Engineer: What are we starting from, and how does it sit?

The target is TfoX, a competence regulator from Lactiplantibacillus: MSTLTDLPNIGPRIAQQLAAIGVTTPAELHALGSKTAFQKIKAQDNTACIQQLYSLQGAIENQKYTQLADQTKTDLTLYFRSLS

The starting antibody Fv is: VH: QVQLVESGGGVVRPGRSLRLSCAASGFTVSSHVMNWVRQAPGKGLEWVAYISNGGSGTYYRDSVKGRFTISRDDSKNTLYLQMNSLRTEDTAVYYCARDGEYRDEDGYVVLFMDVWGLGTTVTVSS VL: DIVMTQSPLSLSVTPGEPASISCRSSQSLSYSEGTSEPDWYLQKPGHSPQLLIYLSSKRFSGVPDRFSGSGSGTEYTLKISRVEAEDVGVYYCMQLLHAPLTFGQGTKLEIK

In silico complex, binder last:
Amino acid sequence: MSTLTDLPNIGPRIAQQLAAIGVTTPAELHALGSKTAFQKIKAQDNTACIQQLYSLQGAIENQKYTQLADQTKTDLTLYFRSLS
Amino acid sequence: QVQLVESGGGVVRPGRSLRLSCAASGFTVSSHVMNWVRQAPGKGLEWVAYISNGGSGTYYRDSVKGRFTISRDDSKNTLYLQMNSLRTEDTAVYYCARDGEYRDEDGYVVLFMDVWGLGTTVTVSS
Amino acid sequence: DIVMTQSPLSLSVTPGEPASISCRSSQSLSYSEGTSEPDWYLQKPGHSPQLLIYLSSKRFSGVPDRFSGSGSGTEYTLKISRVEAEDVGVYYCMQLLHAPLTFGQGTKLEIK
Repeated sequence: MSTLTDLPNIGPRIAQQLAAIGVTTPAELHALGSKTAFQKIKAQDNTACIQQLYSLQGAIENQKYTQLADQTKTDLTLYFRSLS
Repeated sequence: QVQLVESGGGVVRPGRSLRLSCAASGFTVSSHVMNWVRQAPGKGLEWVAYISNGGSGTYYRDSVKGRFTISRDDSKNTLYLQMNSLRTEDTAVYYCARDGEYRDEDGYVVLFMDVWGLGTTVTVSS
Repeated sequence: DIVMTQSPLSLSVTPGEPASISCRSSQSLSYSEGTSEPDWYLQKPGHSPQLLIYLSSKRFSGVPDRFSGSGSGTEYTLKISRVEAEDVGVYYCMQLLHAPLTFGQGTKLEIK
């Protein structure tokens, strides 16, 4: 059974943030999506920054967040702006 | 050379509509986040709206939401601001502005308004 | 909304002397680990705004090195090491962290 920390970009700190919003498995993260997961994390910790959003999307795509497509990165940045 | 030129400003009565245009040259409008920023006479800068690259996401300041619509026409390489139900507080010079992108060593994309148009004046008065 | 508060709102400087403009935000502008907004813009008389500084401290292409930005959290500063006549205008800080995007009130810089 795979765990969240088996995913790229997901260390113990991000895994703990995901668990706090009820996400404990890779399948749950994939179903929720990076944007919804990040919005829930930021609602509990307003200091959550854009690195965590990129990390979640990279984890879902099974790659390092630095390898995300340019258009995906811009879309995530604009999504981050939309949160308060 | 990269350039933005606004047009379509004028003098109108409250409750009327105007459509502003921003013609872009030297780059493709659809490849950039594009903004409208306004400046009331003798006042500071105020962000109005932006549209995402690709055109699907639009964002507005609360005071214009529901009245203004930002859009673009990729075939004309032109950004628009449709302004309905104009009020006297909408009186301003309107600028269009392009977001540039910076990619840091860690791969994060940062946006900033790197190219600004010349402005077009909208006056809303009785 | 994130409120940006500039001080001073007006400043008169002898050519060759330094100038400093501060900007305070109503909440932290931290963007990623070790980096923060805001941007700084200059509007020269009769012109549209132009970008000077982004990510609080990075000079935009073509901006002279006498301009520098610094700060973190909620407190940010733009410094001009030696003011020149061409630096006259209104300086705005701006946050781009969250919509609505917001500017400070502006600081008018004049030459004595």

Analyst: All structures and binding outcomes here are computed, not measured, and may be mistaken. Numbering is sequential along each chain; binder residues carry VH or VL, and the rest are the target's.

In CDR-H3, VH Y108 rests against Q51, Y54 and Y65, VH V109 against K73, and VH L111 against L78 and R81. VH V33, VH Y50 and VH Y59 line the helical stretch from L78 to S82, while CDR-L3 meets F80, R81 and L83.

Engineer: What do VH D99S and VH G107R do?

Analyst: Predicted binding is about the same, so the start remains the current lead. VH S99 loses a faint contact with R81. VH R107 only skims the target, and the glycine's backbone hydrogen bond to K73 passes to VH D106.

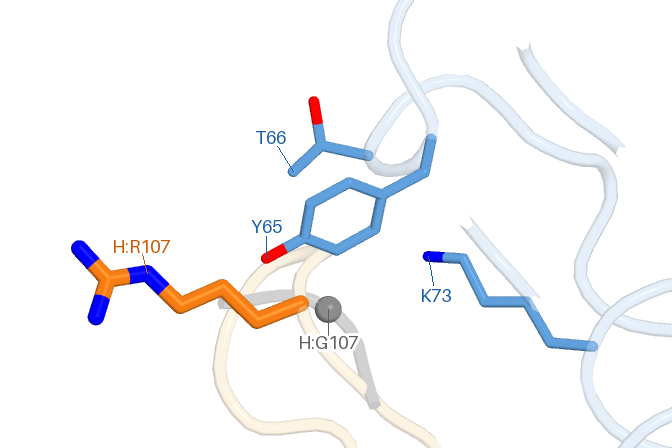
VH G107R beside Y65, T66 and K73, with the old side chain gray, the new one orange and target residues blue. In every panel, a dashed line is a polar contact in that particular model; the text follows the consensus of the predictions, so the two can differ.

Engineer: And VH Y108F with VL L96P?

Analyst: That is a better predicted binder and becomes the current lead. Without the hydroxyl, VH F108 keeps Q51, Y54 and Y65 and adds I50, plausibly suiting this largely nonpolar patch. VL P96 stops packing against R81 but keeps its backbone hydrogen bond there. Either mutation could be responsible.

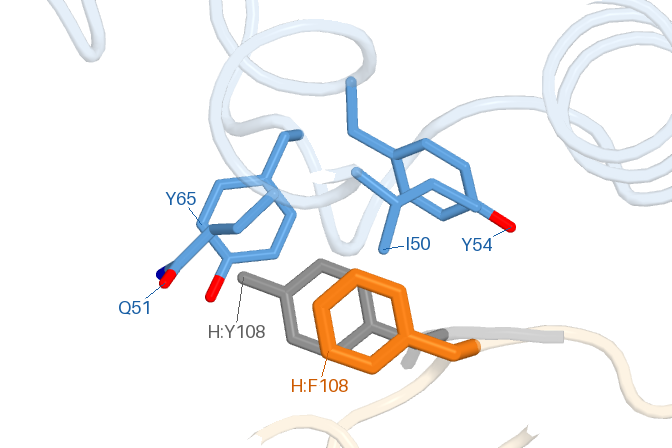
VH Y108F among I50, Q51, Y54 and Y65.

Engineer: How about VH R103L and VL Y31F?

Analyst: They make a better predicted binder, and both carry forward. VH L103 gives up a salt bridge to D70 but removes a positive charge near K73, perhaps a worthwhile trade. VL F31 loses a marginal contact with F80. Their effects can't be separated.

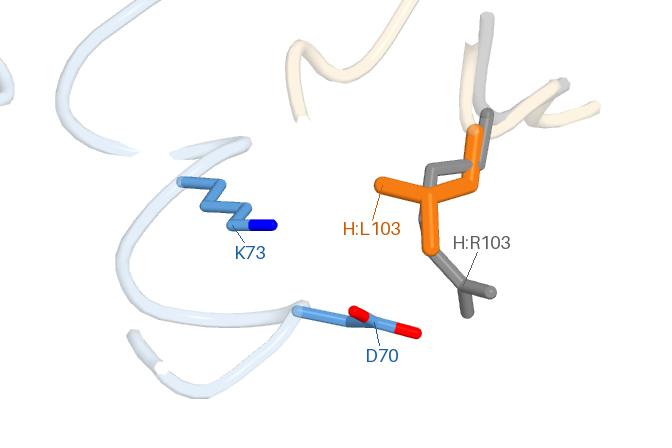
VH R103L beside D70 and K73.

Engineer: What happens with VH L111W?

Analyst: It is a far poorer predicted binder. The leucine nestles against T74 and L78, whereas the tryptophan design has no reliable placement. The large ring probably cannot fit against this helix.

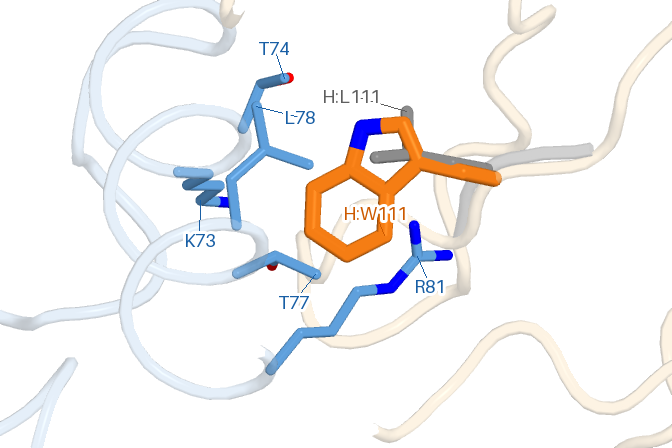
VH L111W overlaid on the earlier pose, near K73, T74, T77, L78 and R81.

Engineer: VH S52A with VH D106K?

Analyst: An equivalent predicted binder, so neither is kept. VH A52 still brushes L78 but leaves D75. VH 106 grazes Y65 and T66 with either charge, suggesting charge matters little there.

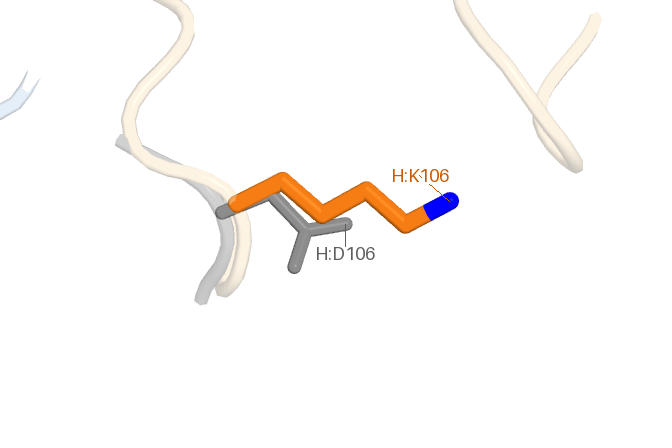
VH D106K, with no target residue close enough to draw.

Engineer: What about VH Y50I and VH E101D?

Analyst: This design is a poorer predicted binder. VH I50 keeps L78 but loses the tyrosine's contact with R81. The shorter VH D101 loses the hydrogen bond to T74, though it also escapes the like charge of D70. Lost reach at either position could explain the result.

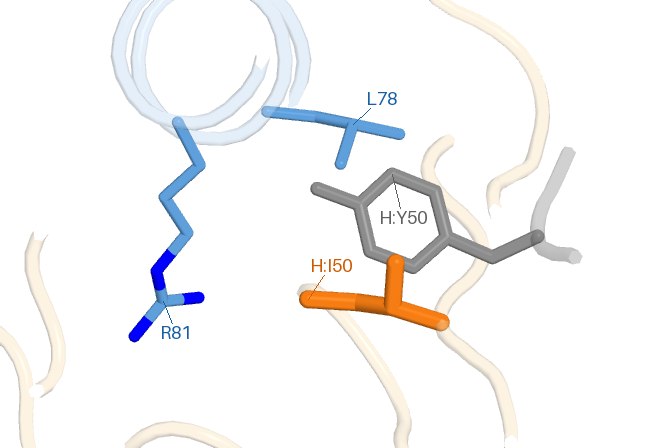
VH Y50I beside L78 and R81.

Engineer: And VH N53S with VH V109I?

Analyst: Predicted binding holds level, and the current lead stays. VH S53 loosens contact with T74. VH I109 keeps the backbone hydrogen bond to Y54 and contact with K73, while trading T74 for D70.

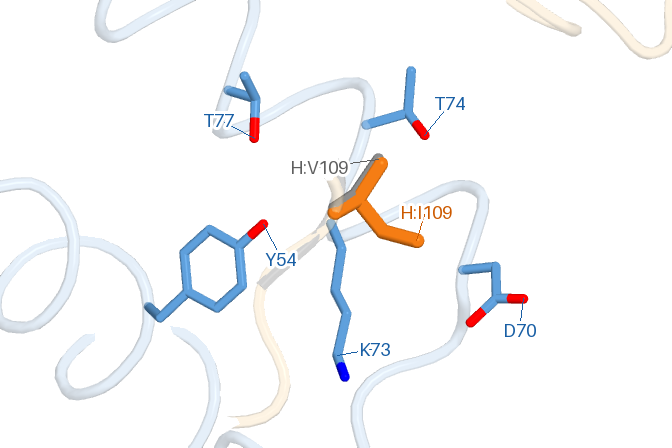
VH V109I among Y54, D70, K73, T74 and T77.

Engineer: How do VH G54S and VL P96W fare?

Analyst: They give a far poorer predicted binder. VH S54 loses only a glancing contact with Q71. VL W96 keeps the backbone bond and now leans on R81, while VL L101 loses its contact there. Tryptophan may displace its neighbor, though replacing glycine could also strain CDR-H2.

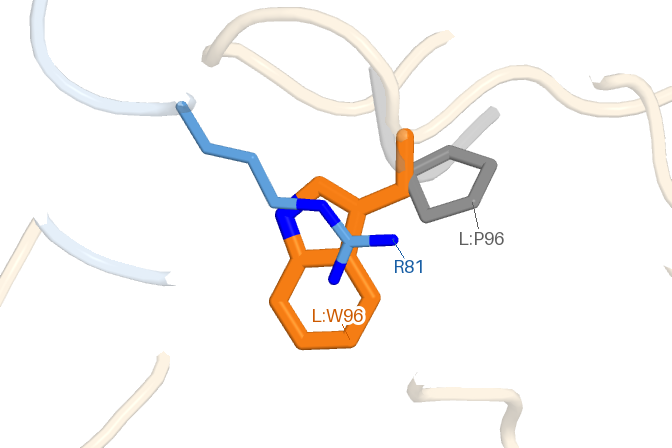
VL P96W beside R81.

Engineer: VH L103V together with VH F108T?

Analyst: The result is a poorer predicted binder. VH 103 stays marginal to D70 and K73. VH T108 hydrogen-bonds to Q51 and retains Y54 but loses I50 and Y65, suggesting the new bond cannot replace the ring's broad coverage.

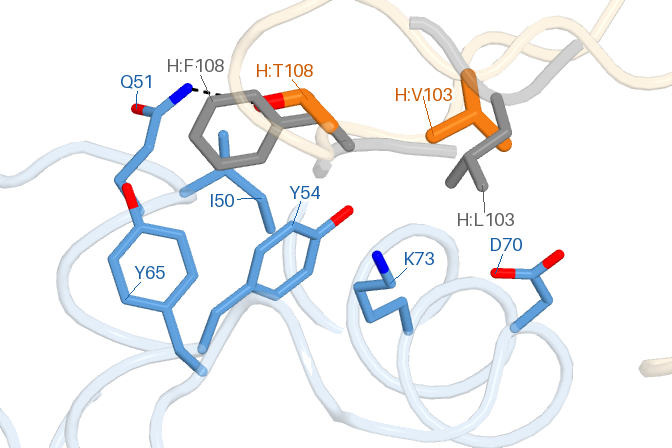
VH F108T and VH L103V with I50, Q51, Y54, Y65, D70 and K73.

Engineer: What does VL L97F do?

Analyst: It yields a poorer predicted binder. Both side chains merely graze F80 and R81, so the contacts don't explain why.

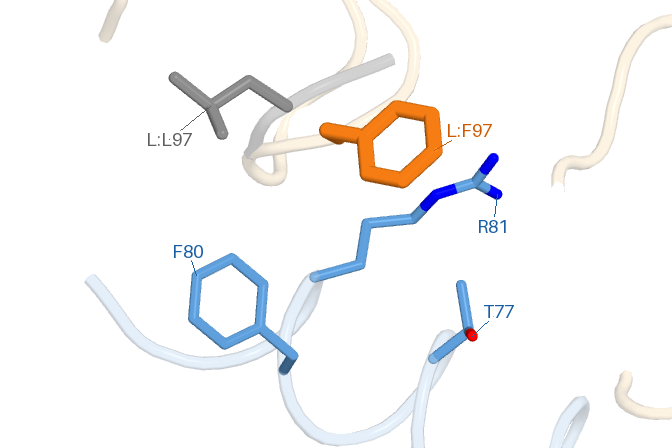
VL L97F near T77, F80 and R81.

Engineer: And VH F108R?

Analyst: That is a far poorer predicted binder. Arginine still reaches I50, Q51 and Y54 but loses Y65. Placing a charge in this patch probably costs water interactions that nothing repays.

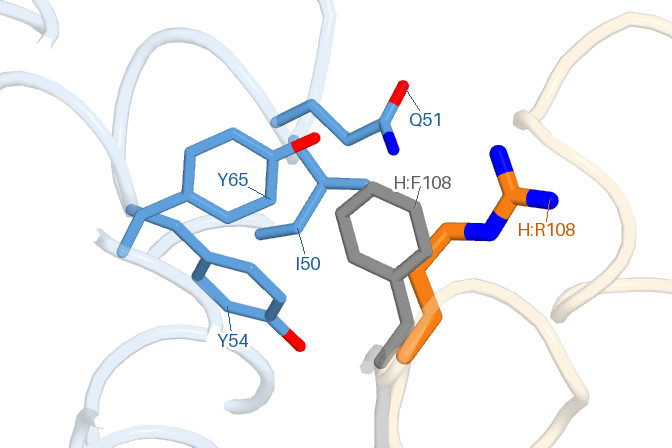
VH F108R among I50, Q51, Y54 and Y65.

Engineer: What about VH L111Q with VL L101E?

Analyst: The pair makes a far poorer predicted binder, with no dependable docking. In the current lead, VH L111 lies against T74 and L78, and VL L101 against R81. Polar replacements may disrupt that packing, but neither is isolated here.

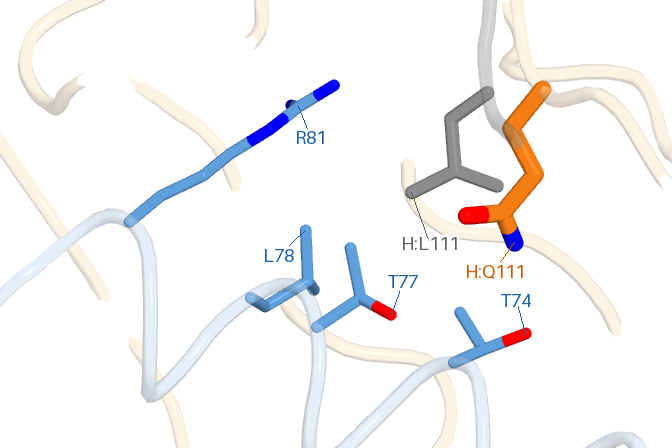
VH L111Q overlaid on the earlier pose, near T74, T77, L78 and R81.

Engineer: VH Y59W and VH D106L?

Analyst: It is a comparable predicted binder and isn't adopted. VH W59 keeps S82 but drops L78, while VH L106 skims Y65 and T66 as the aspartate does.

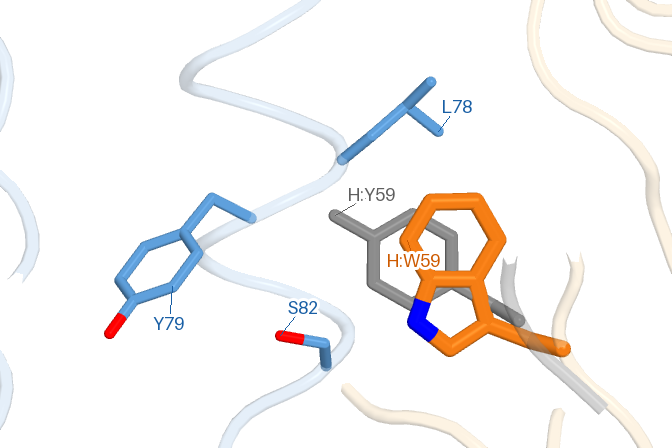
VH Y59W near L78, Y79 and S82.

Engineer: How does VH V109M fare?

Analyst: This is a better predicted binder and becomes the current lead. Methionine keeps K73, T74 and the backbone bond to Y54, adding contact with D70 and a backbone bond to T77. VH L103 also settles against K73. The long, flexible chain seems able to reach D70 without surrendering T74, unlike branched isoleucine.

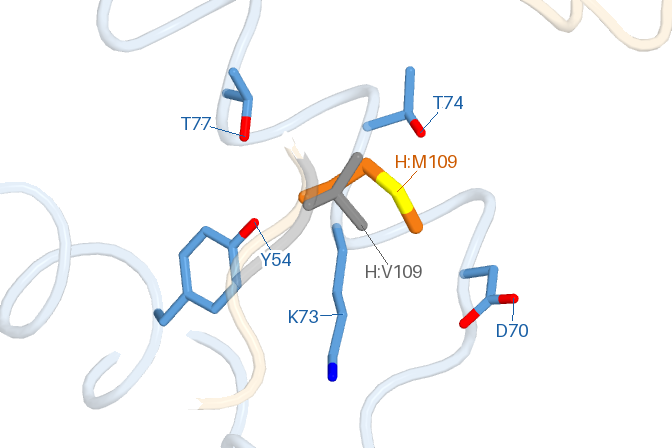
VH V109M among Y54, D70, K73, T74 and T77.

Engineer: And VH S56N with VH G57H?

Analyst: Predicted binding is essentially unchanged, so neither is kept. VH N56 loses a faint contact with D75, and VH 57 has no stable partner before or after.

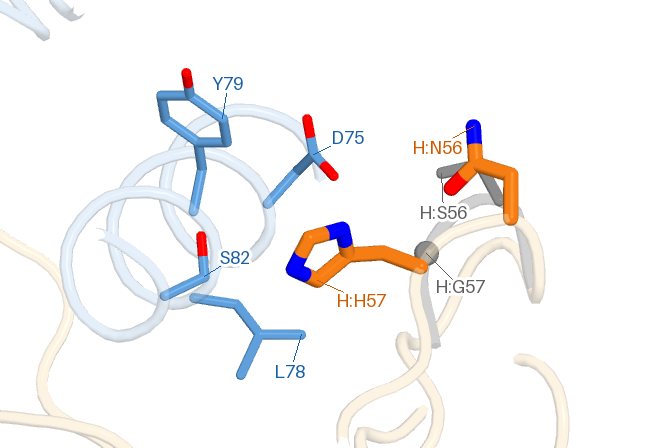
VH S56N and VH G57H near D75, L78, Y79 and S82.

Engineer: What about VH N53S with VL L101E?

Analyst: That design is a far poorer predicted binder and cannot be placed reliably. VH N53 only brushes Q71 and T74, and serine there is tolerated alongside VH V109I, so suspicion falls on VL L101E. Despite its positive charge, R81 apparently prefers leucine packing here to an acid.

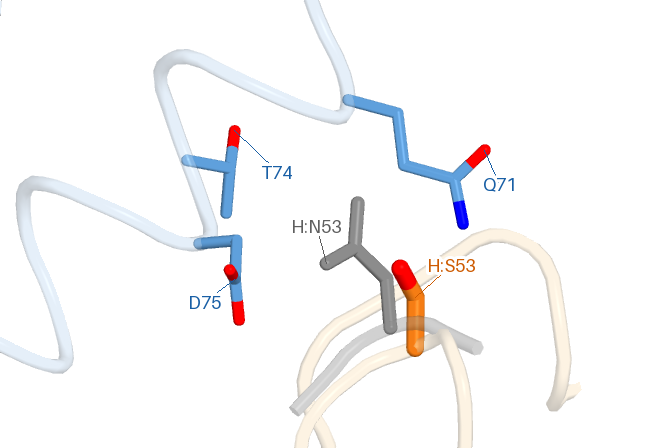
VH N53S overlaid on the earlier pose, near Q71, T74 and D75.

Engineer: And VH S52N with VL E33D?

Analyst: They produce a poorer predicted binder. VH 52 goes from grazing L78 to resting on it and hydrogen-bonding to D75, while the shorter VL D33 keeps I50 but loses C49. VH D99 gains a salt bridge to R81, and VH L111 trades L78 for T77 and a backbone bond to R81. The lost packing may outweigh these additions.

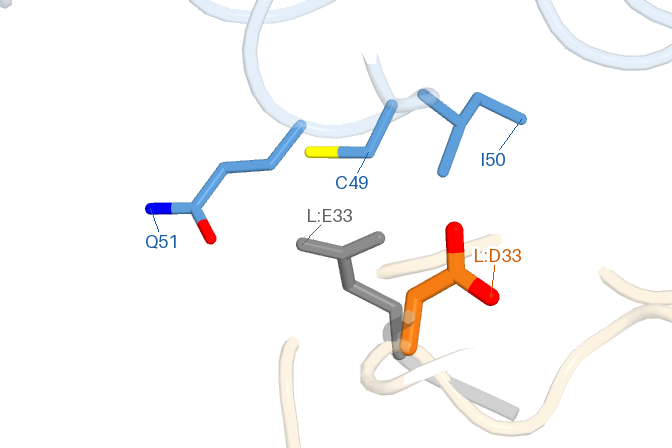
VL E33D beside C49, I50 and Q51.

Engineer: Which design is best overall?

Analyst: The one carrying VH R103L, VH Y108F, VH V109M, VL Y31F and VL L96P. It is a far better predicted binder than the start, with moderate confidence in its modelled interface.

Its sequence is: VH: QVQLVESGGGVVRPGRSLRLSCAASGFTVSSHVMNWVRQAPGKGLEWVAYISNGGSGTYYRDSVKGRFTISRDDSKNTLYLQMNSLRTEDTAVYYCARDGEYLDEDGFMVLFMDVWGLGTTVTVSS VL: DIVMTQSPLSLSVTPGEPASISCRSSQSLSFSEGTSEPDWYLQKPGHSPQLLIYLSSKRFSGVPDRFSGSGSGTEYTLKISRVEAEDVGVYYCMQPLHAPLTFGQGTKLEIK

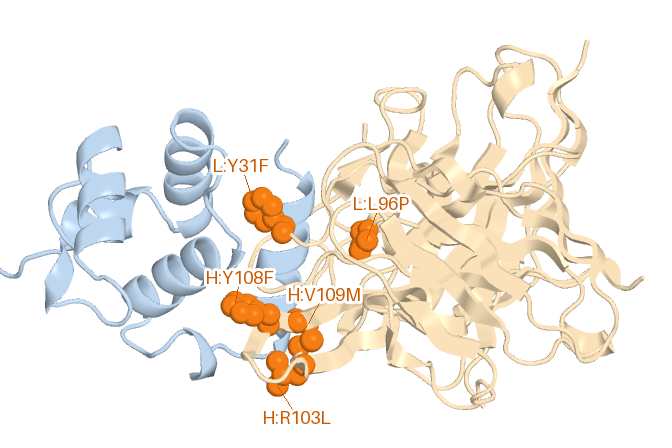
The whole final complex, with the target pale blue, the binder pale orange and side chains that differ from the start as orange spheres.

Engineer: So what does this target want from a binder?

Analyst: The predictions favor well-fitted nonpolar side chains in CDR-H3: phenylalanine at VH 108 against I50, Q51, Y54 and Y65, methionine at VH 109 across D70, K73 and T74, and leucine at VH 111 against T74, L78 and R81. Around R81, they favor leucine at VL 101 alongside CDR-L3's backbone hydrogen bonds.

Paired mutations give less certain support to VH Y50, VH E101, VH L103, VL E33 and VL P96, while VH 56, VH 57 and VH 106 appear tolerant. The predictions argue against arginine or threonine at VH 108, extra bulk at VH 111, VL 96 or VL 97, and polar replacements at VH 111 or VL 101. Preserving close packing seems to matter more than adding polar contacts.